A lone arginine stands on a strand at this site on a Pontibacter cyclase, flanked by isoleucine and methionine. Nearby helices and loops mix more hydrophobic side chains with polar and charged ones. The binder is a nanobody, numbered sequentially along its chain.

Target: MGYLLIRHEVNDFDHWKTAYNEHKGAREKAGLRDLYLLQNKYNHNEVVILFETENDHRAQDFIESEDLKKAMERAGVVGMPEIRMLEGESAHV

Starting binder: ELQLVESGGGLVQAGGSLTVSCAASGRLFGILSAAWSRQAPGKERELVAGIELWGKAHYADTVKGRFTISRDNAKNTLYLQMNSLKPEDTAMYYCAASQGSTVVEDSRYTYWGQGTQVTVSG

Predicted starting complex, target first:
Amino acid sequence: MGYLLIRHEVNDFDHWKTAYNEHKGAREKAGLRDLYLLQNKYNHNEVVILFETENDHRAQDFIESEDLKKAMERAGVVGMPEIRMLEGESAHV
Amino acid sequence: ELQLVESGGGLVQAGGSLTVSCAASGRLFGILSAAWSRQAPGKERELVAGIELWGKAHYADTVKGRFTISRDNAKNTLYLQMNSLKPEDTAMYYCAASQGSTVVEDSRYTYWGQGTQVTVSG
């Protein structure tokens, strides 16, 4: 079980959020389950998203895809996203 | 663990061309920022070219227009095509990678190869 963290700035959060919701099918096909969508309290256009990943190969293919590149461009993502492929354990006590 | 191995260095005449390659071990190489850095005798190591996720390339002013960085994700291989070589391009060329965004600063890269020597005779 893996995790994918993506952080980026956007031009306009509401526009980005609409595009993000429209792209859900692509994430589901890549085996990504949305865990958290977060905004920086001091800059609401800084977005951090955490996904659970079913498969590292599928997640990597999604990240490298032209579809994701174009989707981020259409959504108004500024610059390059920061991306971390992660593994971990539950912190539940 | 990610390993980077450079190859393709050698002796070449000024004005000539040479391609150096970097073979990466690991499927995740395609999502990393990758770069070529070089160190000439008696000089500091300098970033020559970098390539970001989805292929956007950056170049040092000293090589712009002469060098081309590229990456083949299917082969896990990074390339530097060097054209119009000059004696001042003589250096050890290193492959580098990082999980962060590509920047012009050499210190941002955490994975490094052993280097391949390029010697340009004039």

All structures and binding outcomes here are computed predictions, untested by experiment. Each mutant is compared with the reference, the best design so far.

## Mutant 1: E52V

Would dropping E52V from the panel mean missing a better binder?

Prediction: Yes, it binds better and becomes the reference. In CDR2, valine rests against target M80 as glutamate did, and binder T102 joins it. An uncharged neighbour may suit methionine better in this background.

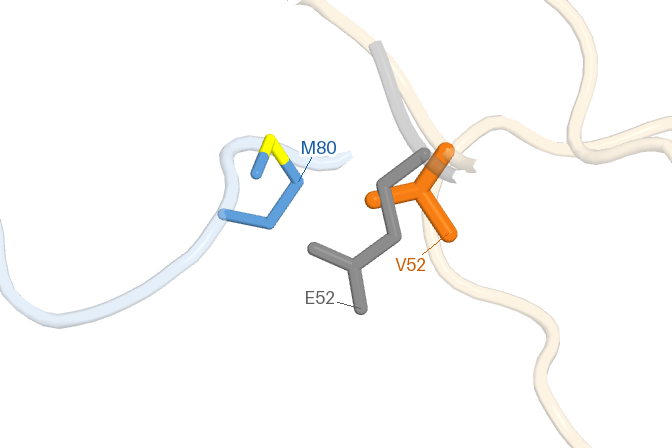
E52V beside target M80, with the old side chain gray, the new one orange and the target blue. Here and below, any dashes link polar atoms that lie close in one sampled model; the text follows the consensus of the predictions, so the two can differ.

## Mutant 2: G100Y

Is G100Y an improvement or a regression?

Prediction: Neither; it binds on par, and the reference stays. Glycine in CDR3 only grazes target R84, while tyrosine lies against it, to no evident benefit.

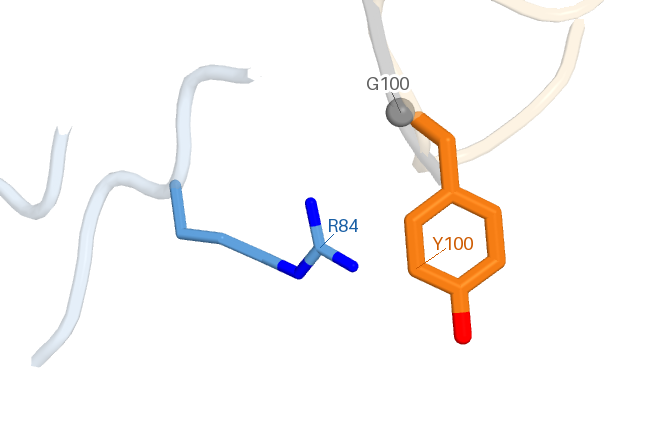
G100Y with target R84.

## Mutant 3: F29S

Briefly, what does F29S do to binding?

Prediction: Improves it, and S29 is carried forward. In CDR1, phenylalanine skims target Q60, while serine lightly meets D56, Q60 and M85. The gain may come from the loop resettling: binder G30 makes a backbone hydrogen bond to target Q60, and binder L32 reaches target I63 and I83, although binder L28 and I31 lose packing.

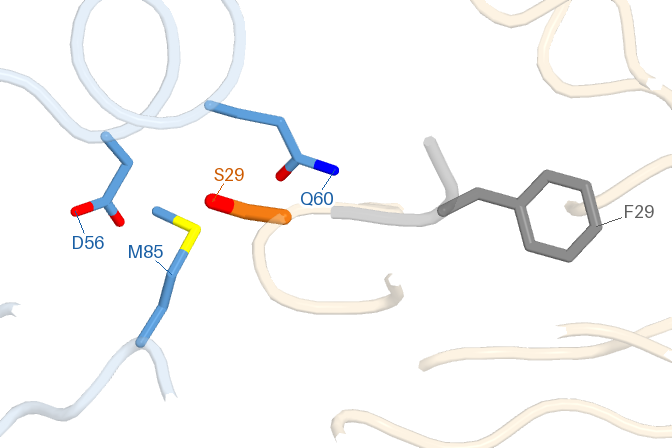
F29S with target D56, Q60 and M85, the old binder overlaid on the new pose.

## Mutant 4: S29Y+V52E+T102E

Can you tell whether binding gets worse or better with S29Y+V52E+T102E?

Prediction: Far worse, most likely. Y29 leans on target H57 and Q60, and E52 on target M80. Binder position 102 trades M80 packing for a salt bridge to target R84, but approaches the like charge of target E82. Repulsion may contribute, though the three mutations cannot be separated here.

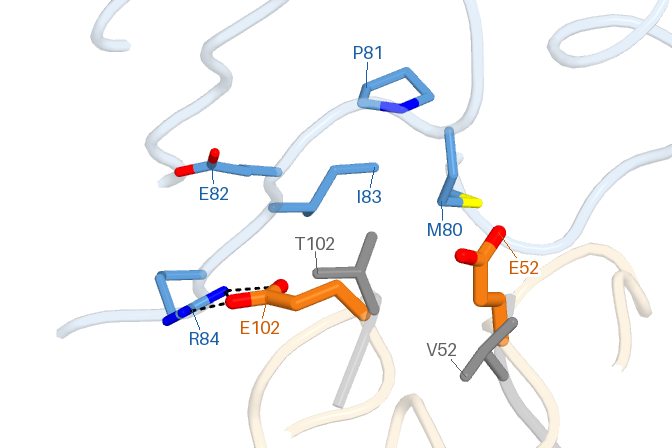
V52E+T102E with target M80, E82 and R84.

## Mutant 5: L28D

What's the verdict on L28D?

Prediction: Unfavourable, with weaker binding. The CDR1 leucine brushes target Q60, whereas aspartate finds no lasting partner. Neighbouring binder R27 loses its hold on target H57, so the charge may disturb the loop.

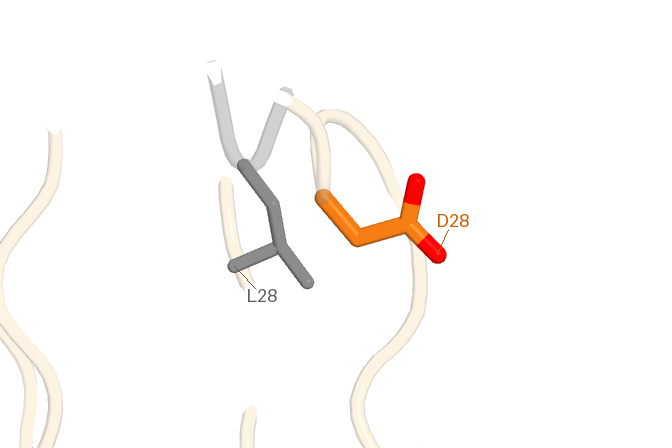
L28D, with no target residue near enough to draw.

## Mutant 6: V52E

Weaker or stronger: the binder with V52E?

Prediction: Much weaker. Glutamate lies more fully against target M80 than valine now does, but binder R27 lets go of target H57, and binder K56 of M80. This agrees with the first mutant in favouring valine in these backgrounds.

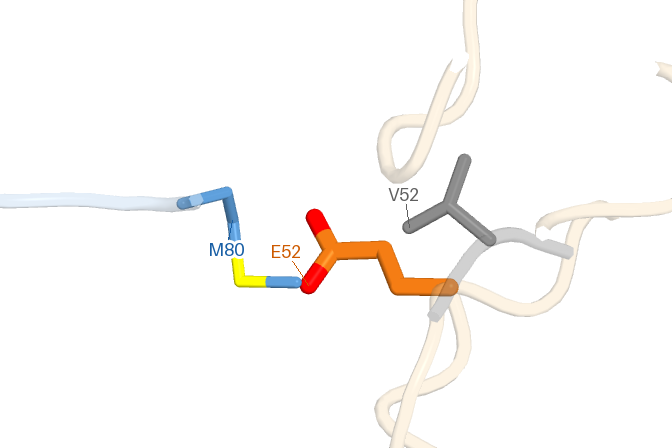
V52E with target M80.

## Mutant 7: G100D

If we leave out G100D, do we miss a better binder?

Prediction: No, binding declines sharply. Where glycine skims target I83 and R84, aspartate packs against R84 and forms a salt bridge. Binder S101, however, loses its packing on target I83. Pairing the charges may cost CDR3 its fit in this setting.

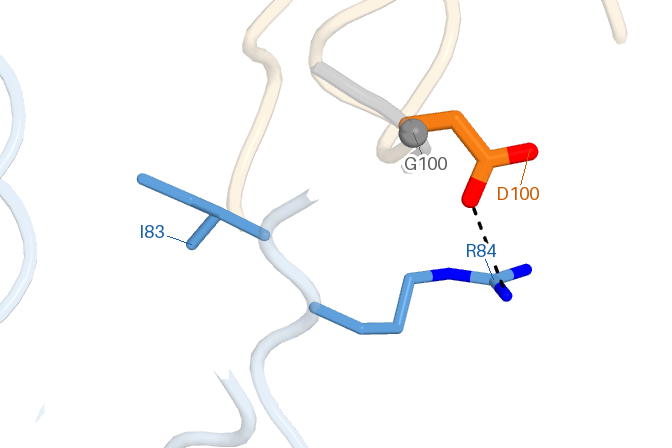
G100D with target I83 and R84.

## Mutant 8: T102P

Does T102P mark an improvement or a regression in binding?

Prediction: A large regression. Threonine sits against target M80, while proline meets target I83, which binder L32 no longer holds. Proline's ring restricts the backbone and may reshape CDR3.

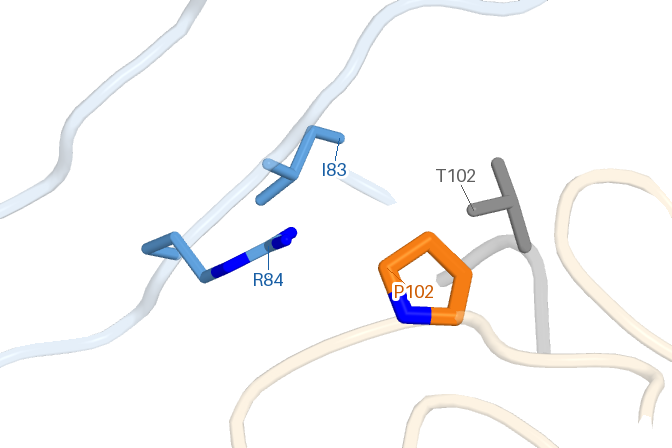
T102P with target I83 and R84, the old binder overlaid on the new pose.

## Mutant 9: Q99W

In brief, how does Q99W affect binding?

Prediction: Impairs it. The CDR3 glutamine lightly touches target I83 and R84, but tryptophan keeps no stable contact. The bond from binder G30 to target Q60 also goes, suggesting that the bulk shifts the pose.

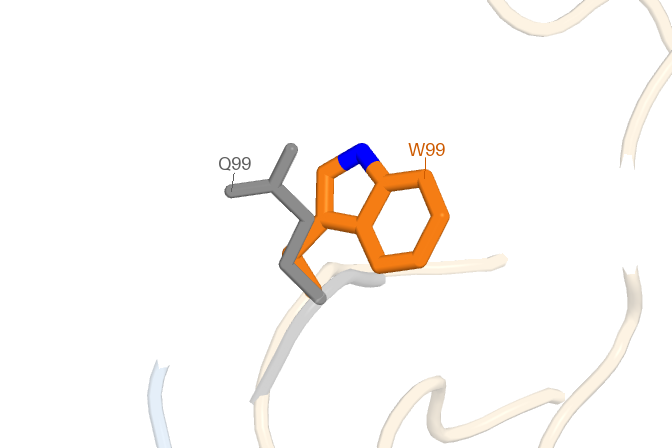
Q99W, with no target residue near enough to draw.

## Mutant 10: I31S

Does binding get worse or better with I31S?

Prediction: Much worse, most likely. Both CDR1 side chains only graze target Q60, serine also grazing E64. Hydrogen bonds rearrange elsewhere, with losses at target H57, E64 and P81 and gains at R84 and M85. The local contacts do not explain so large a drop.

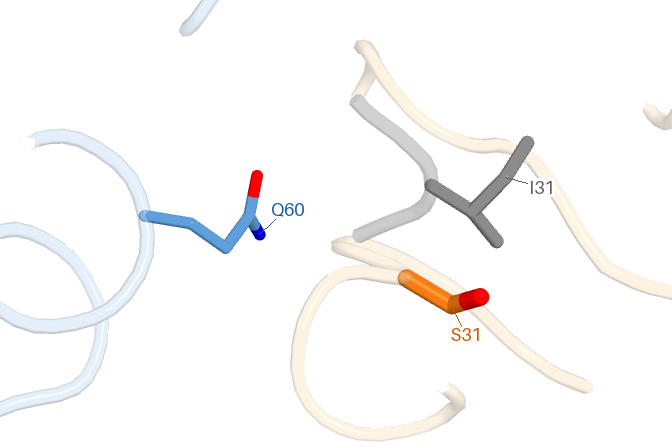
I31S with target Q60.

## Mutant 11: L32V

How should we judge L32V?

Prediction: Unfavourable; binding weakens. Leucine extends from CDR1 to target I63 and I83, whereas valine holds neither. Shorter by a carbon, it probably cannot reach this hydrophobic pair.

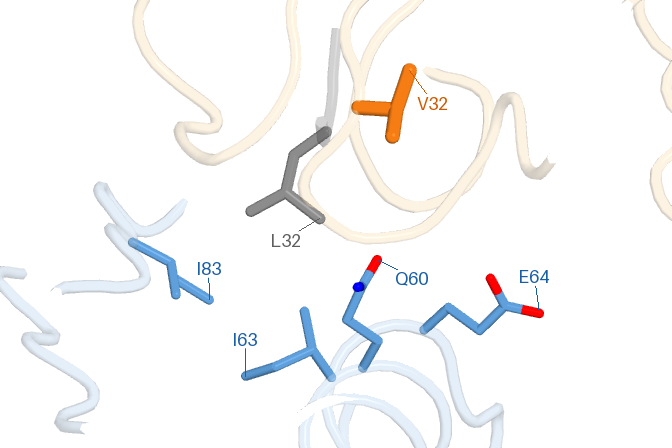
L32V with target Q60, I63, E64 and I83.

## Mutant 12: G100D+S101P+T102V

Is binding weaker or stronger with G100D+S101P+T102V?

Prediction: Weaker. D100 pairs with target R84, and V102 retains the contact with target M80. P101 still meets target I83 but loses serine's hydrogen bonds to the target backbone at P81 and I83. That is a plausible cost, though no mutant tests it alone.

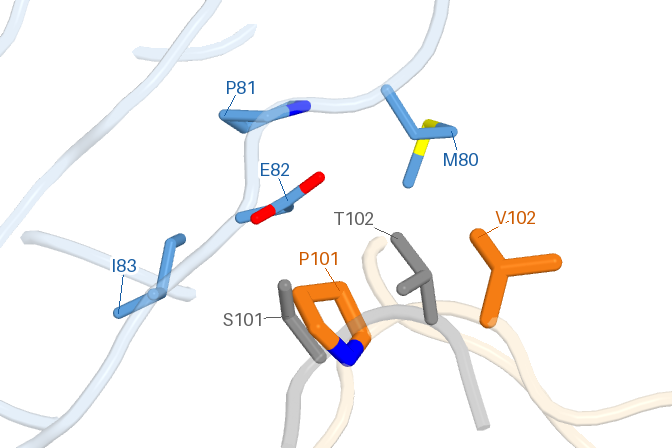
S101P+T102V with target M80, P81, E82 and I83.

## Mutant 13: W54M

Would setting W54M aside cost us a better binder?

Prediction: No, binding falls steeply. The CDR2 tryptophan hydrogen-bonds to the backbone of target I63 and nestles among target E64, L68, K69, M72, M80 and P81. With methionine, the binder cannot be placed reliably. Both the broad ring and its NH donor are gone, and either could matter.

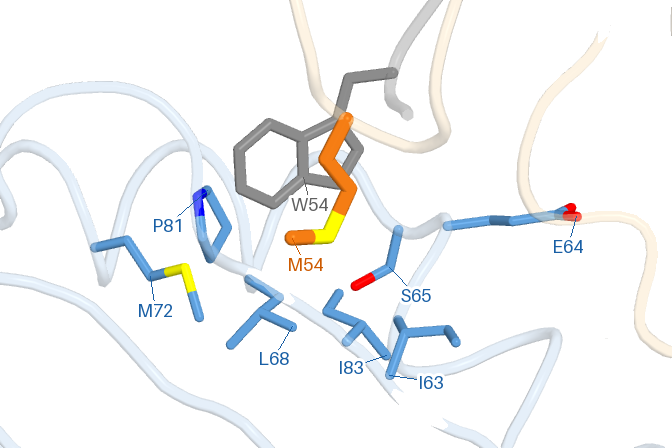
W54M with target I63, E64, L68, M72 and P81.

## Mutant 14: L32R

Against the reference, is L32R an improvement or a regression?

Prediction: A severe regression. Leucine's fit against target I63 and I83 gives way to an uncertain pose. A long, charged side chain is probably ill suited to those nonpolar partners.

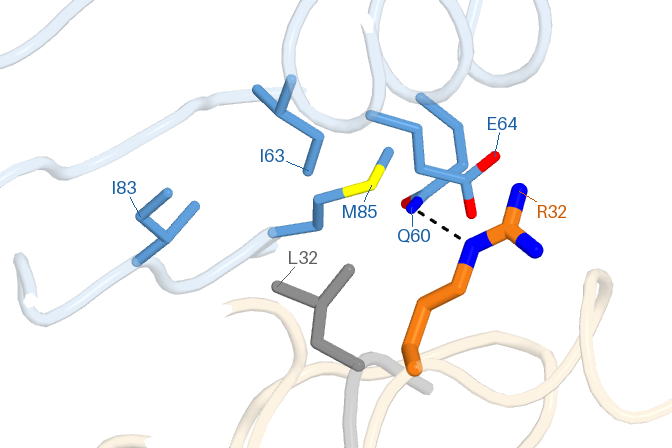
L32R with target Q60, I63, E64, I83 and M85.

## Mutant 15: S29Y+V52E+G100D

Briefly, what does S29Y+V52E+G100D do to binding?

Prediction: Improves it, and all three mutations enter the reference. Y29 lies across target D56, H57, Q60 and M85, a patch serine hardly reaches. E52, like valine, just brushes target M80. D100 forms a salt bridge to target R84, which also gains a hydrogen bond from the backbone of binder Q99.

V52E and G100D each fare far worse alone, so the effects depend on context. Tyrosine's wider contact may help, but S29Y is never tested singly and also appears in the much weaker fourth mutant.

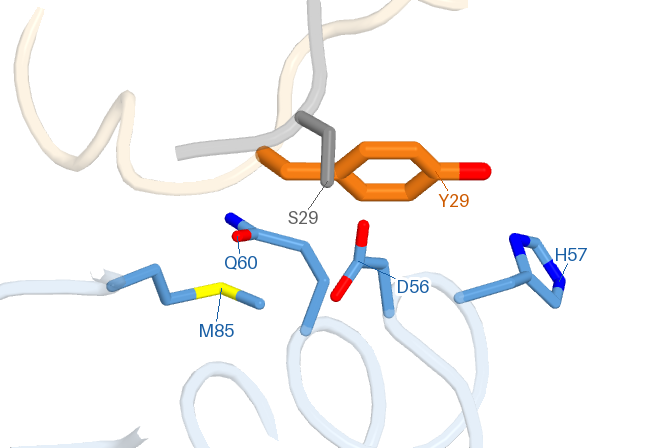
S29Y with target D56, H57, Q60 and M85.

## Mutant 16: L53N

Would you expect worse or better binding with L53N?

Prediction: Far worse, most likely. The CDR2 leucine presses against target I63 and E64. Asparagine replaces that packing with a hydrogen bond to the I63 backbone, apparently a poor exchange for burying nonpolar surface.

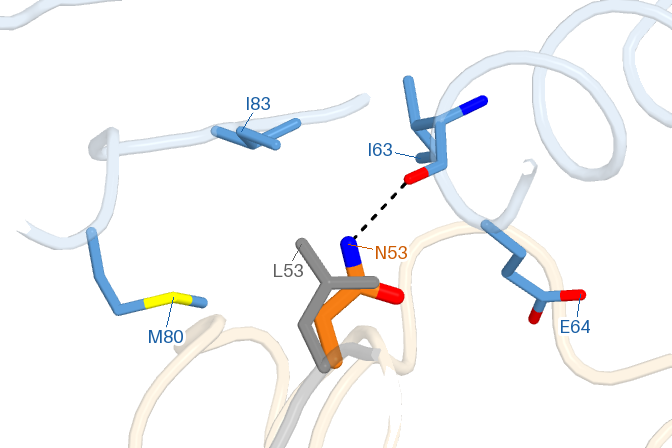
L53N with target I63, E64, M80 and I83.

## Mutant 17: E52G

What's the verdict on E52G?

Prediction: Unfavourable, with much weaker binding. Glutamate's slight contact with target M80 disappears, binder Y29 leaves target M85, and binder Q99 loses its bond to target R84. Glycine may loosen CDR2 enough to affect the other loops.

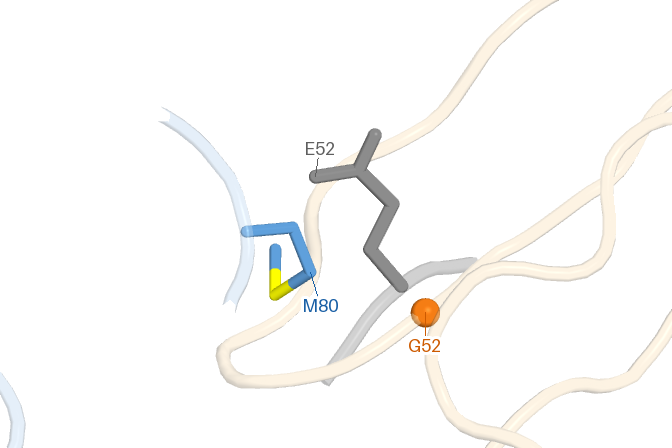
E52G with target M80.

## Mutant 18: Y29F

Weaker or stronger: the binder with Y29F?

Prediction: Far weaker. Only a hydroxyl is removed, yet the ring gives up its packing on target D56, H57, Q60 and M85 and merely skims Q60. Binder G30 and I31 lose their backbone bonds to that glutamine. Serine and tyrosine each outrank phenylalanine, so a hydroxyl may suit this largely polar patch, although no hydrogen bond from it is seen.

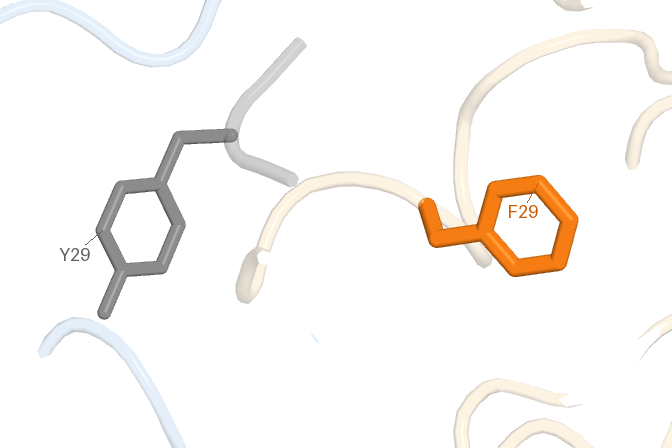
Y29F, the old binder overlaid on the new pose, with no target residue near enough to draw.

## Mutant 19: L28I+I31T+L53I

Would omitting L28I+I31T+L53I mean missing a better binder?

Prediction: No, binding declines greatly. I28 loses leucine's faint touch on target Q60, while T31 keeps the backbone bond to it. I53 holds target E64 but loses target I63. This echoes the packing lost with L53N, though any of the three mutations may contribute.

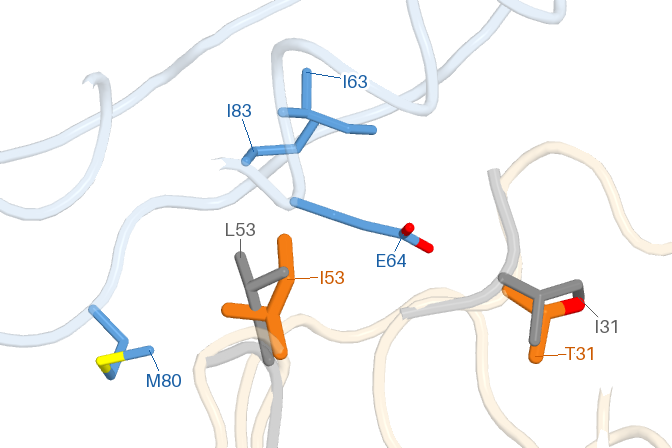
I31T+L53I with target I63, E64, M80 and I83.

## What the target wants

The best design overall is mutant 15, predicted to bind far better than the start, with a confidently modelled interface. Because position 52 returns to glutamate, it differs from the start only by F29Y+G100D.

Final binder: ELQLVESGGGLVQAGGSLTVSCAASGRLYGILSAAWSRQAPGKERELVAGIELWGKAHYADTVKGRFTISRDNAKNTLYLQMNSLKPEDTAMYYCAASQDSTVVEDSRYTYWGQGTQVTVSG

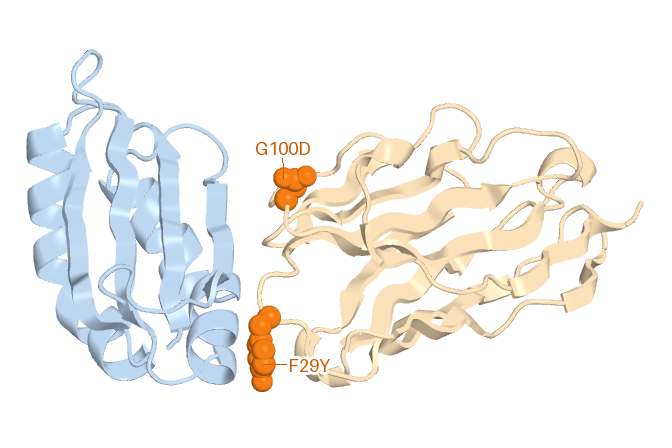
The final complex, target pale blue and binder pale orange, with side chains that differ from the start as orange spheres.

The predictions favour a hydrophobic core of binder residues: tryptophan at 54 against target L68, M72 and M80, leucine at 53 on target I63, and leucine at 32 reaching target I83. In CDR1, they favour tyrosine at 29 across target D56, H57, Q60 and M85, with the backbone of binder 30 and 31 bonded to Q60. In CDR3, small polar S101 and T102 cover target M80, and serine bonds to the backbone of target P81. Binder D100 pairs with target R84, but comes out ahead only alongside binder Y29 and E52. Without Y29 and D100, valine is preferred at 52.

The predictions argue against replacing binder W54, shortening or charging 32, and placing asparagine at 53 or glycine at 52. They also disfavour aspartate at 28, phenylalanine at 29, serine at 31, tryptophan at 99, and proline at 102 and possibly 101. Even lightly contacting residues can matter greatly, and a new salt bridge alone does not ensure stronger predicted binding.